The target is uS8, a bacterial protein of the small ribosomal subunit. Its binding site is mostly loops, with nonpolar and aromatic side chains set among charged ones.

Target sequence: MMTDPISDMLTRIRNGNLVYKEYVDVPYSKMKEEILKVLKEEKYIKDYECVTEDKRKLLRVYLLYLPGKRRVINEIKRISTPGRRIYVDKKNIPVVKEGYGIAVLTTSKGIMSNKKAKEIGIGGEVLFYIW

Starting minibinder, 94 residues: NKEEEEEEISKLTKEQLLQIVHNYIPYVYRFILIAEETDGDPEEAKIILRALKEILKELKNEDNPEERAKLLRRARRLMEKLERIVEKDEEKNQ

A model of the two together, with the target as the first chain:
Amino acid sequence: MMTDPISDMLTRIRNGNLVYKEYVDVPYSKMKEEILKVLKEEKYIKDYECVTEDKRKLLRVYLLYLPGKRRVINEIKRISTPGRRIYVDKKNIPVVKEGYGIAVLTTSKGIMSNKKAKEIGIGGEVLFYIW
Amino acid sequence: NKEEEEEEISKLTKEQLLQIVHNYIPYVYRFILIAEETDGDPEEAKIILRALKEILKELKNEDNPEERAKLLRRARRLMEKLERIVEKDEEKNQ
């Protein structure tokens, strides 16, 4: 199966960012919520909330922009996919765009940024880069 | 090594230089937002952000490759200054 719900969320965020939407909605999942928590903590998004619309549970992602219609998010690159998983150990945690971007990882201790994974000394699956 | 960095910069196209500086701006902005929420000191980072925006504007209009390289070096010095600020804030929060 080639369905990738994480890529779907990232694409909606990318497309909303390109046209300066205030928010985008994505179908709810716990994994998506945990990813959004990391993005909010890293200030790539303004906020998120769980909402119900037409009997469907959604995550509403509030997008963040710089003054003057400048974007906070430059690029999002999906790394590990269902068809090709990419894992790194603690010694190979990636540095994204000379350190000014982040990688989001799934680890045994939860979903976290590359900076937090390095502080803990743990590797994991690299979900995507964002910068 | 600075010699390798200078050679690498001289090989960059205008579009590549613009992308590099464009990527610095959101990083500085995110630092400012974090500092404001955690009782850090965002004021010097705000000055850096304004300077980076001016460099980006100058890069867009600069046709001379040597002058574009000078602009990137200015931007990188600002980012080095920011990294020292980041390290200082991280030490306070230890």
């Amino acid at each position: 199966m080639m369905t990738d719900p994480i890529s779907d969320m990232l694409t909606r965020i990318r497309n909303g960012n390109l046209v300066y939407k205030e928010y985008v909605d994505v179908p709810y999942s716990k994994m998506k919520e945990e990813i959004l928590k990391v993005l909010k903590e890293e200030k790539y998004i303004k906020d998120y909330e769980c909402v119900t619309e037409d009997k469907r549970k959604l995550l509403r992602v509030y997008l963040l922009y710089l003054p003057g219609k400048r974007r906070v998010i430059n690029e999002i690159k999906r790394i590990s996919t269902p068809g090709r998983r990419i894992y790194v150990d603690k010694k190979n945690i990636p540095v994204v765009k000379e350190g000014y971007g982040i990688a989001v990882l799934t680890t045994s201790k939860g979903i976290m940024s590359n900076k937090k994974a390095k502080e803990i000394g743990i590797g994991g699956e690299v979900l995507f880069y964002i910068w | 090594n600075k010699e390798e960095e200078e050679e690498e910069i001289s090989k960059l196209t205008k579009e590549q230089l613009l992308q590099i500086v464009h990527n610095y701006i959101p990083y500085v902005y995110r630092f400012i937002l974090i500092a404001e929420e955690t009782d850090g000191d965002p004021e010097e980072a705000k000055i850096i952000l304004r300077a980076l925006k001016e460099i980006l504007k100058e890069l867009k209009n600069e046709d001379n490759p040597e002058e574009r390289a000078k602009l990137l070096r200015r931007a990188r010095r600002l980012m080095e200054k920011l990294e020292r600020i980041v390290e200082k804030d991280e030490e306070k929060n230890q």

At the outset, binder helix 2 lies across target Lys43, Leu66, Val72 and Tyr100, while helix 4 forms salt bridges with target Glu98 and Lys115. All structures and binding effects here are computed predictions, not measurements. Each variant edits the current lead, meaning the best binder so far, and is compared with it.

If only gains in predicted binding are worth keeping, does Y29Q+I34A qualify?

It doesn't; predicted binding goes down. On binder helix 2, Tyr29 rests against target Leu66, Pro67 and Val72, and Ile34 against target Lys43. The variant cannot be placed reliably on the target. Both edits remove nonpolar surface, a plausible cost, but their effects cannot be separated.

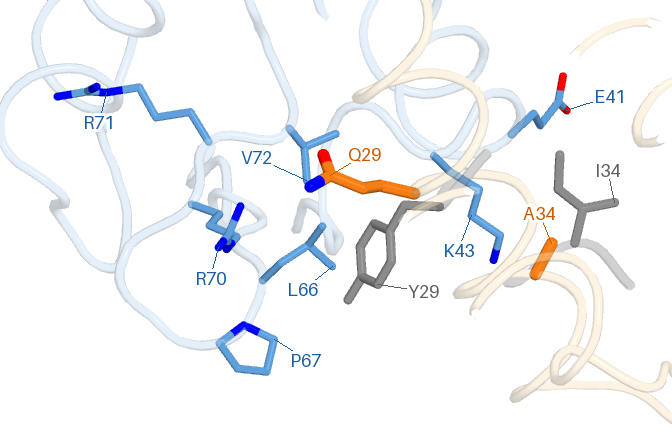
Y29Q+I34A, with old side chains in gray, new ones in orange and target residues, including Lys43, Leu66, Pro67 and Val72, in blue. These views use one predicted model apiece and draw its polar contacts as dashes; the text counts only contacts that most of the models share.

What is the expected consequence of R30Q?

Reduced predicted binding. Arg30, on binder helix 2, forms a salt bridge with target Glu42, hydrogen-bonds to that residue's backbone and to Tyr44, and lies against Lys43, Tyr44 and Val72. Glutamine is shorter and neutral, so it probably cannot sustain this network. No dependable binding arrangement emerges.

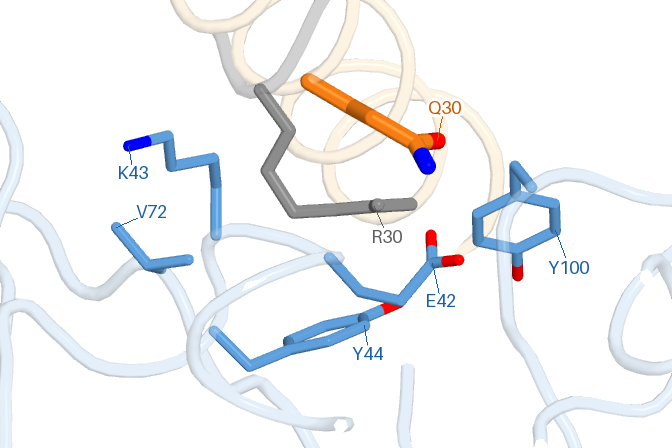
R30Q laid onto the earlier design's pose, with target Glu42, Lys43, Tyr44, Val72 and Tyr100.

Is E15K+F31H modelled as a stronger or weaker binder than the current lead?

Stronger, by prediction, and both edits are carried forward. Neither helix 2 position touches the target consistently, before or after, although binder Ile34 gains contact with target Glu42. The benefit may be indirect, and the contacts do not reveal which edit supplies it.

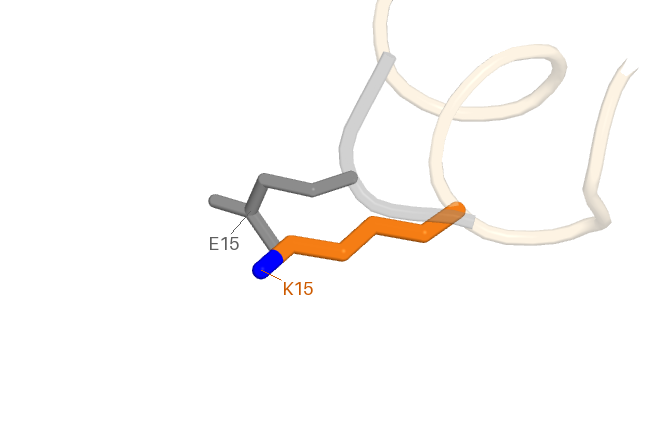
E15K, with no target residue close enough to be drawn.

Does R76Y show enhanced computed affinity over the current lead?

No, computed affinity is greatly diminished. Arg76, on binder helix 4, has no stable target contact in the current lead, and the variant's placement is uncertain, so contacts explain little. Arg76 does pair with target Glu98 in the starting design, which suggests that positive charge is useful here.

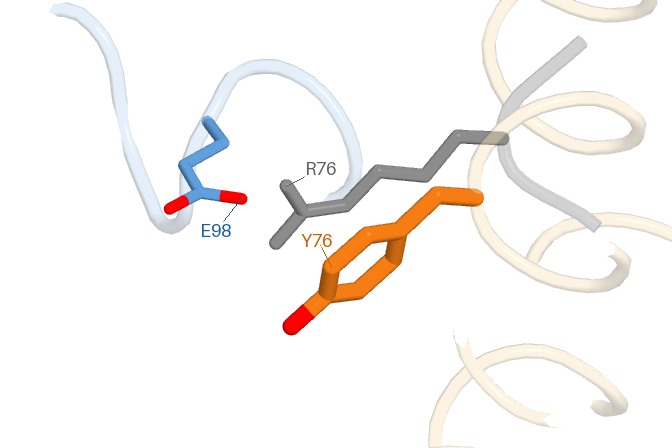
R76Y with target Glu98.

Is R30K predicted to compromise binding?

Yes, predicted binding is severely compromised. Binder Arg30 now hydrogen-bonds to target Tyr44 and the backbones of Glu42 and Tyr100, whereas the lysine variant finds no convincing position. Lysine keeps the charge but lacks arginine's flat guanidinium group, which can reach several acceptors at once. Charge alone appears insufficient.

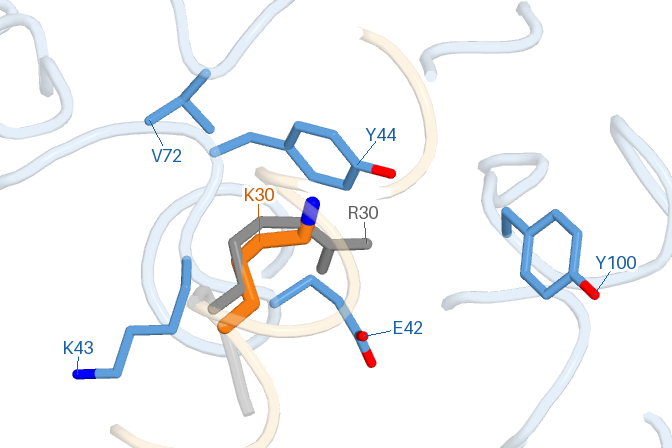
R30K with target Glu42, Lys43, Tyr44, Val72 and Tyr100.

Could you tell me whether M79L improves modelled affinity?

It does not; modelled affinity drops. Both side chains at this helix 4 position touch target Tyr100, and binder Glu37 gains contact with target Lys43, so the contacts do not explain the loss. Flexible methionine may fit the ring better than branched leucine.

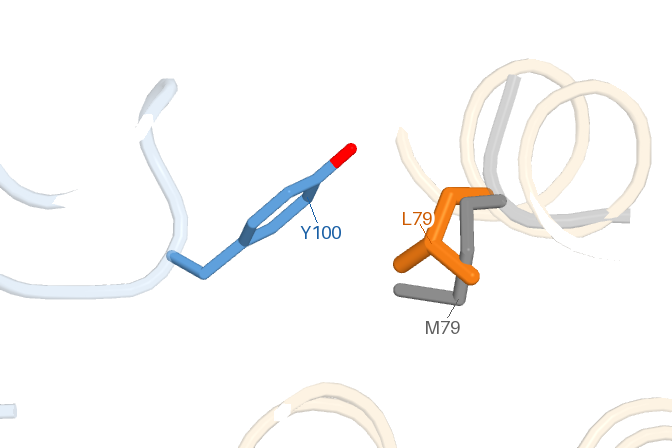
M79L with target Tyr100.

Does Y24M+M79Y qualify as a gain in predicted binding?

It doesn't; predicted binding falls. Binder Tyr24 on helix 2 and Met79 on helix 4 both lean against target Tyr100, and the variant has no reliable placement. Exchanging a ring and a flexible chain may spoil the fit around Tyr100, but neither edit can be blamed alone.

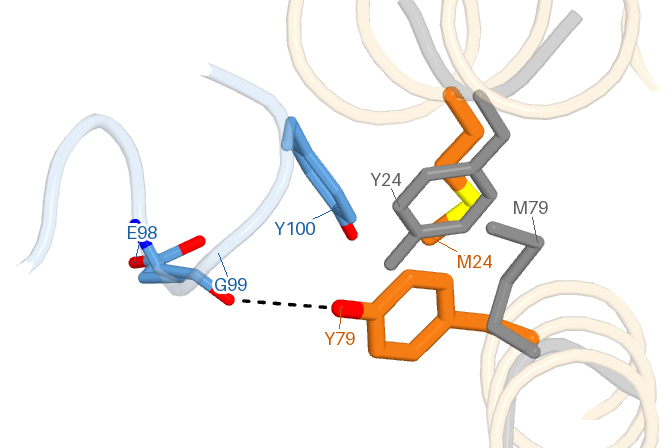
Y24M+M79Y with target Glu98, Gly99 and Tyr100.

How would you summarise the expected effect of E83R?

Enhanced predicted binding, so the edit joins the current lead. On binder helix 4, Glu83 only grazes target Tyr100, and Arg83 has no consistent partner. Elsewhere, binder Arg30 regains its salt bridge with target Glu42. The charge reversal may suit a surface that includes target Glu98, though no direct contact establishes that here.

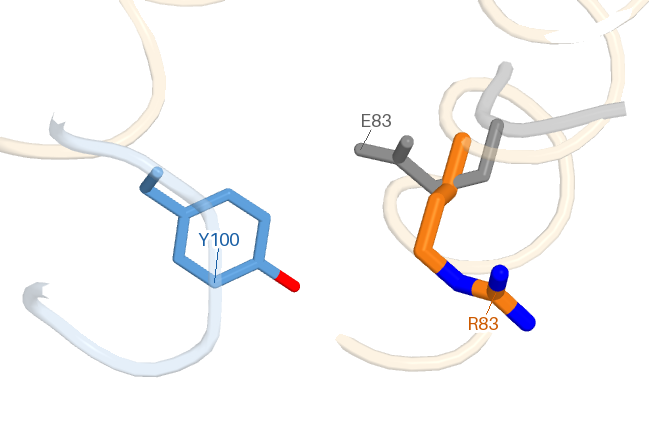
E83R with target Tyr100.

Is Y27F+R30H+L33F predicted to bind more strongly or more weakly than the current lead?

More weakly, in the prediction. Along binder helix 2, Phe27 keeps target Tyr100 and adds Trp131, while Phe33 trades target Lys43 for Leu64 and Leu66. His30 hydrogen-bonds to the target's Lys43 backbone but lacks arginine's polar bonds to Glu42 and Tyr44. The binder shifts: its Tyr29 leaves target Leu66 and Pro67 for Arg70, its Tyr24 leaves Tyr100, and its Lys53 approaches the similarly charged Arg70. Losing Arg30 is a plausible cause, though it is not isolated here.

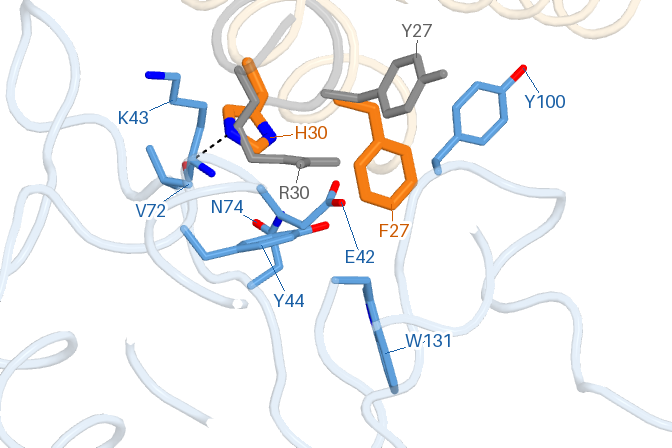
Y27F and R30H with target residues including Glu42, Lys43, Tyr44, Tyr100 and Trp131.

Does P26S+Y29F enhance computed affinity?

Yes, computed affinity is greatly enhanced, and both edits are kept. On binder helix 2, Pro26 makes only nonpolar contact, with target Leu66 and Val72. Ser26 stays against Val72 and hydrogen-bonds to target Asn74 and the backbones of Arg71 and Val72. Phe29 retains target Leu66 and exchanges Pro67 for Val72. A small hydroxyl group beside a nonpolar ring seems to suit this loop, although the pair must share the credit. The gain comes despite binder Glu90 losing close packing with target Lys115, and binder Gln94 its hydrogen bond to target Glu119.

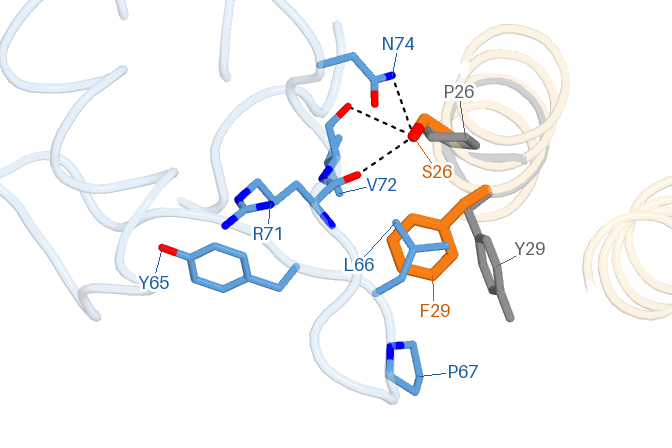
P26S+Y29F with target residues including Leu66, Pro67, Arg71, Val72 and Asn74.

Does H22D compromise modelled binding?

Yes, modelled binding suffers. His22, on binder helix 2, only brushes target Arg70 and Asn74. Asp22 forms a salt bridge with Arg70, which binder Ile25 now also touches, but binder Ser26 loses its hydrogen bond to the target's Val72 backbone. The new charge pair may not repay a poorer fit along the loop.

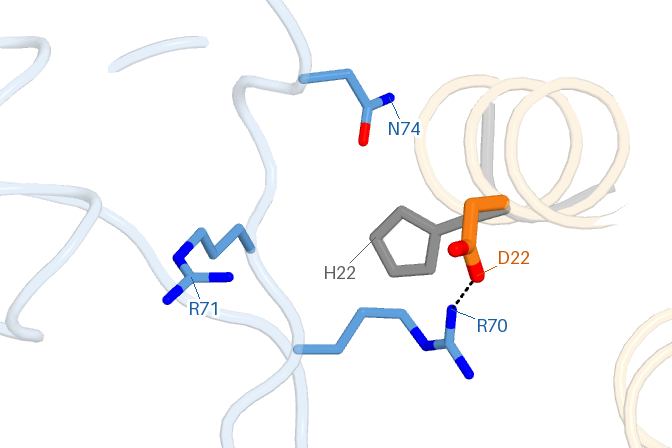
H22D with target Arg70, Arg71 and Asn74.

Would you say whether R83E+E90N improves predicted affinity?

It does not; predicted affinity drops sharply. In the current lead, binder Arg83 hydrogen-bonds to target Tyr100 and the Glu98 backbone, and binder Glu90 pairs with target Lys115. These helix 4 bonds disappear, leaving Glu83 just skimming Tyr100. Binder Ser26 also loses its bond to the target's Arg71 backbone and its packing against Val72, Arg30 loses its salt bridge, and binder Lys60 nears the positive target Arg70. Undoing the helpful E83R probably contributes.

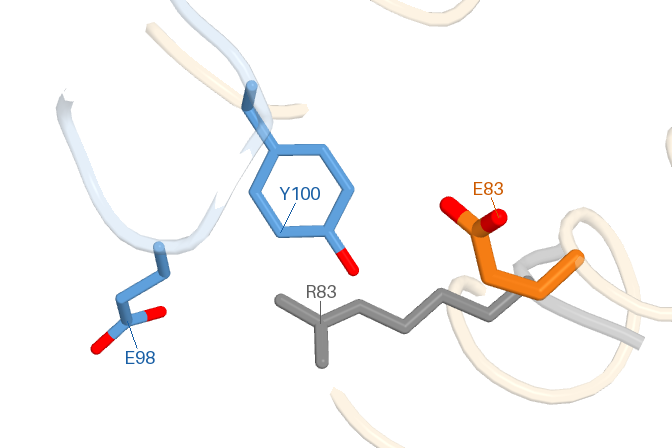
R83E with target Glu98 and Tyr100.

With a budget only for predicted binding gains, does F29L+K53H qualify?

It doesn't; predicted binding falls steeply. On binder helix 2, Leu29 keeps target Leu66 but loses phenylalanine's contact with Val72. On helix 3, His53 touches and hydrogen-bonds to target Arg70, which Lys53 hardly reaches. Binder Ser26 loses its bond to the Val72 backbone, and Arg30 its salt bridge. Leucine may be too small to span the nonpolar patch, though either edit could be responsible.

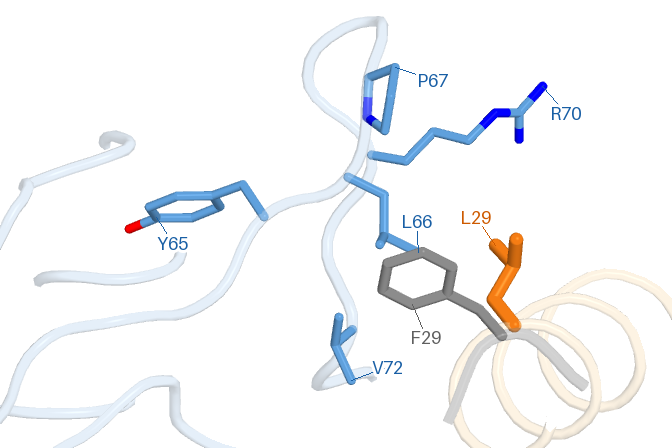
F29L with target Tyr65, Leu66, Pro67, Arg70 and Val72.

What is the computed consequence of P65H?

Essentially unaltered computed binding, and the current lead stays. Neither proline nor histidine at this helix 4 position makes lasting contact with the target, which fits the lack of effect.

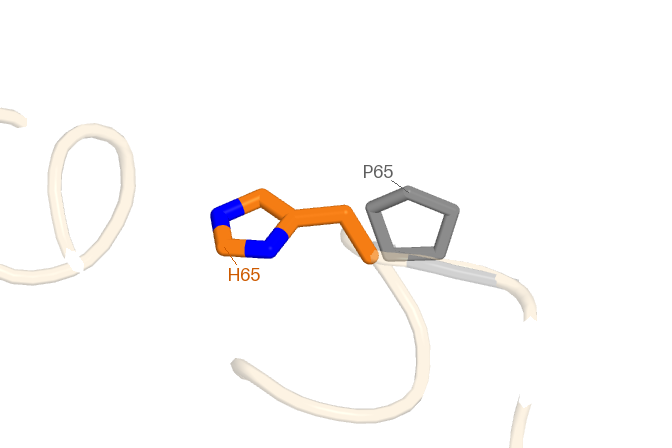
P65H, with no target residue close enough to be drawn.

Is E90T expected to be a stronger or weaker binder than the current lead?

Neither; it is predicted to be about on par and is not kept. Threonine gives up the salt bridge from binder helix 4 to target Lys115, so that pair seems dispensable. This also points toward R83E as the costlier part of R83E+E90N, although asparagine at 90 is untested alone.

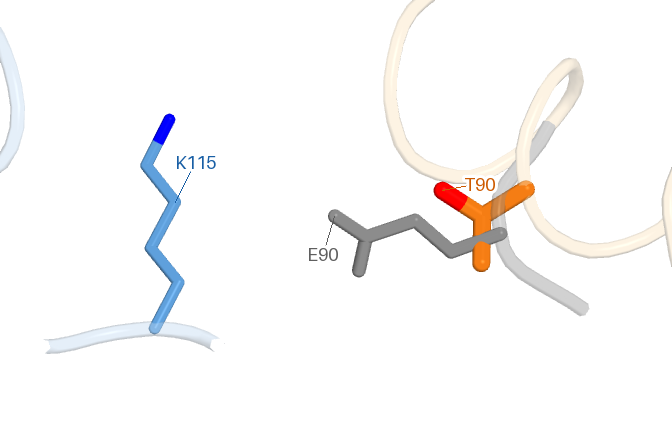
E90T with target Lys115.

Does I25F+E90G show enhanced modelled affinity?

No, modelled affinity is comparable, and neither edit is kept. On binder helix 2, Ile25 scarcely meets target Leu66, whereas Phe25 lies against both Leu66 and Arg70. However, binder Ser26 loses its bonds to the target's Arg71 and Val72 backbones, and Gly90 cannot pair with target Lys115. Gains and losses may cancel.

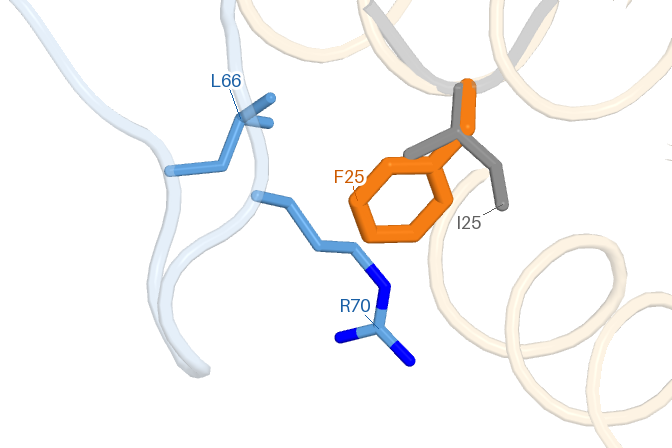
I25F with target Leu66 and Arg70.

Does I20L+Y24M+K53L compromise predicted binding?

It doesn't; predicted binding strengthens, and the variant becomes the current lead. On binder helix 2, position 20 has no regular target contact either way, and Met24 takes over tyrosine's contact with target Tyr100. On helix 3, Leu53 settles against target Arg70, where Lys53 makes only a glancing touch. Replacing positive charge with nonpolar surface beside an arginine plausibly helps, but no edit is isolated. Y24M also appears in the unsuccessful Y24M+M79Y, so its companions evidently matter.

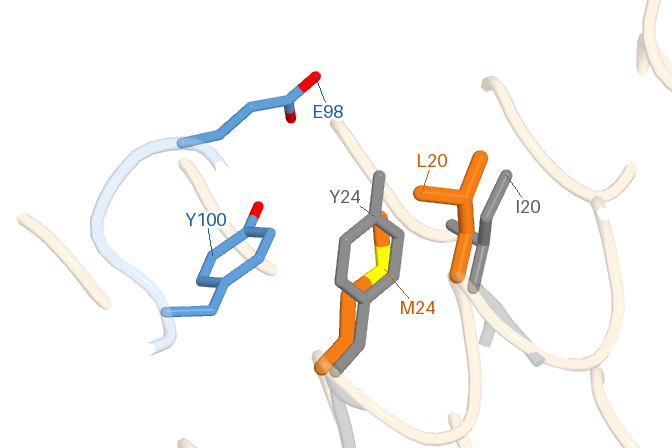
I20L and Y24M with target Glu98 and Tyr100.

Which design is best overall?

The one carrying E15K+I20L+Y24M+P26S+Y29F+F31H+K53L+E83R, which is predicted to bind far better than the starting design.

Final sequence: NKEEEEEEISKLTKKQLLQLVHNMISYVFRHILIAEETDGDPEEAKIILRALLEILKELKNEDNPEERAKLLRRARRLMEKLRRIVEKDEEKNQ

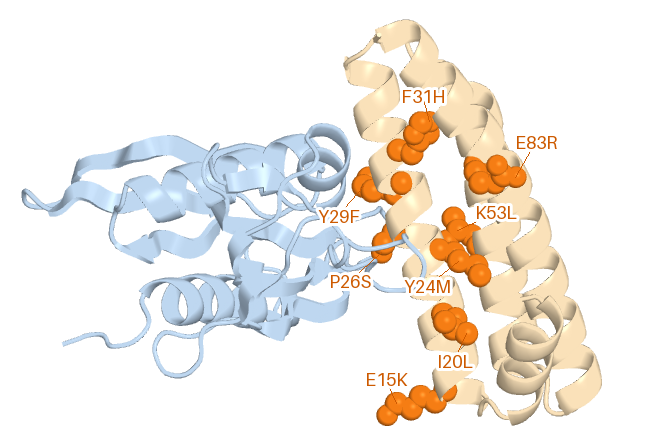
The final complex, with the target in pale blue, the binder in pale orange and side chains that differ from the start as orange spheres.

What does this target want from a binder?

The predictions favor an interface carried by helix 2, with arginine at binder position 30 bonding to target Glu42, Tyr44 and the Tyr100 backbone. Beside it, they favor Ser26 and Phe29 together: a small hydrogen-bonding side chain for target Arg71, Val72 and Asn74, and a nonpolar ring for target Leu64, Leu66 and Val72. Binder Leu33, Ile34 and Glu37 meet target Lys43 with nonpolar surface and an opposite charge, while binder Asn23 hydrogen-bonds to target Asn74.

Around target Tyr100, the favored design places an aromatic ring and flexible nonpolar chains: binder Tyr27, Met24 and Met79. The predictions also favor arginine at binder positions 76 and 83, although their contacts come and go, and, as part of a combined change, leucine at 53 beside target Arg70. Binder position 90 appears tolerant.

The predictions argue against replacing binder Arg30, even with lysine, and against tyrosine at 76, leucine at 79 or aspartate at 22. Both variants lacking a ring at 29 also fare worse, though each carries another edit. New contacts with target Arg70 bring no predicted gain when they come with the loss of binder Ser26's hydrogen bonds to the target backbone.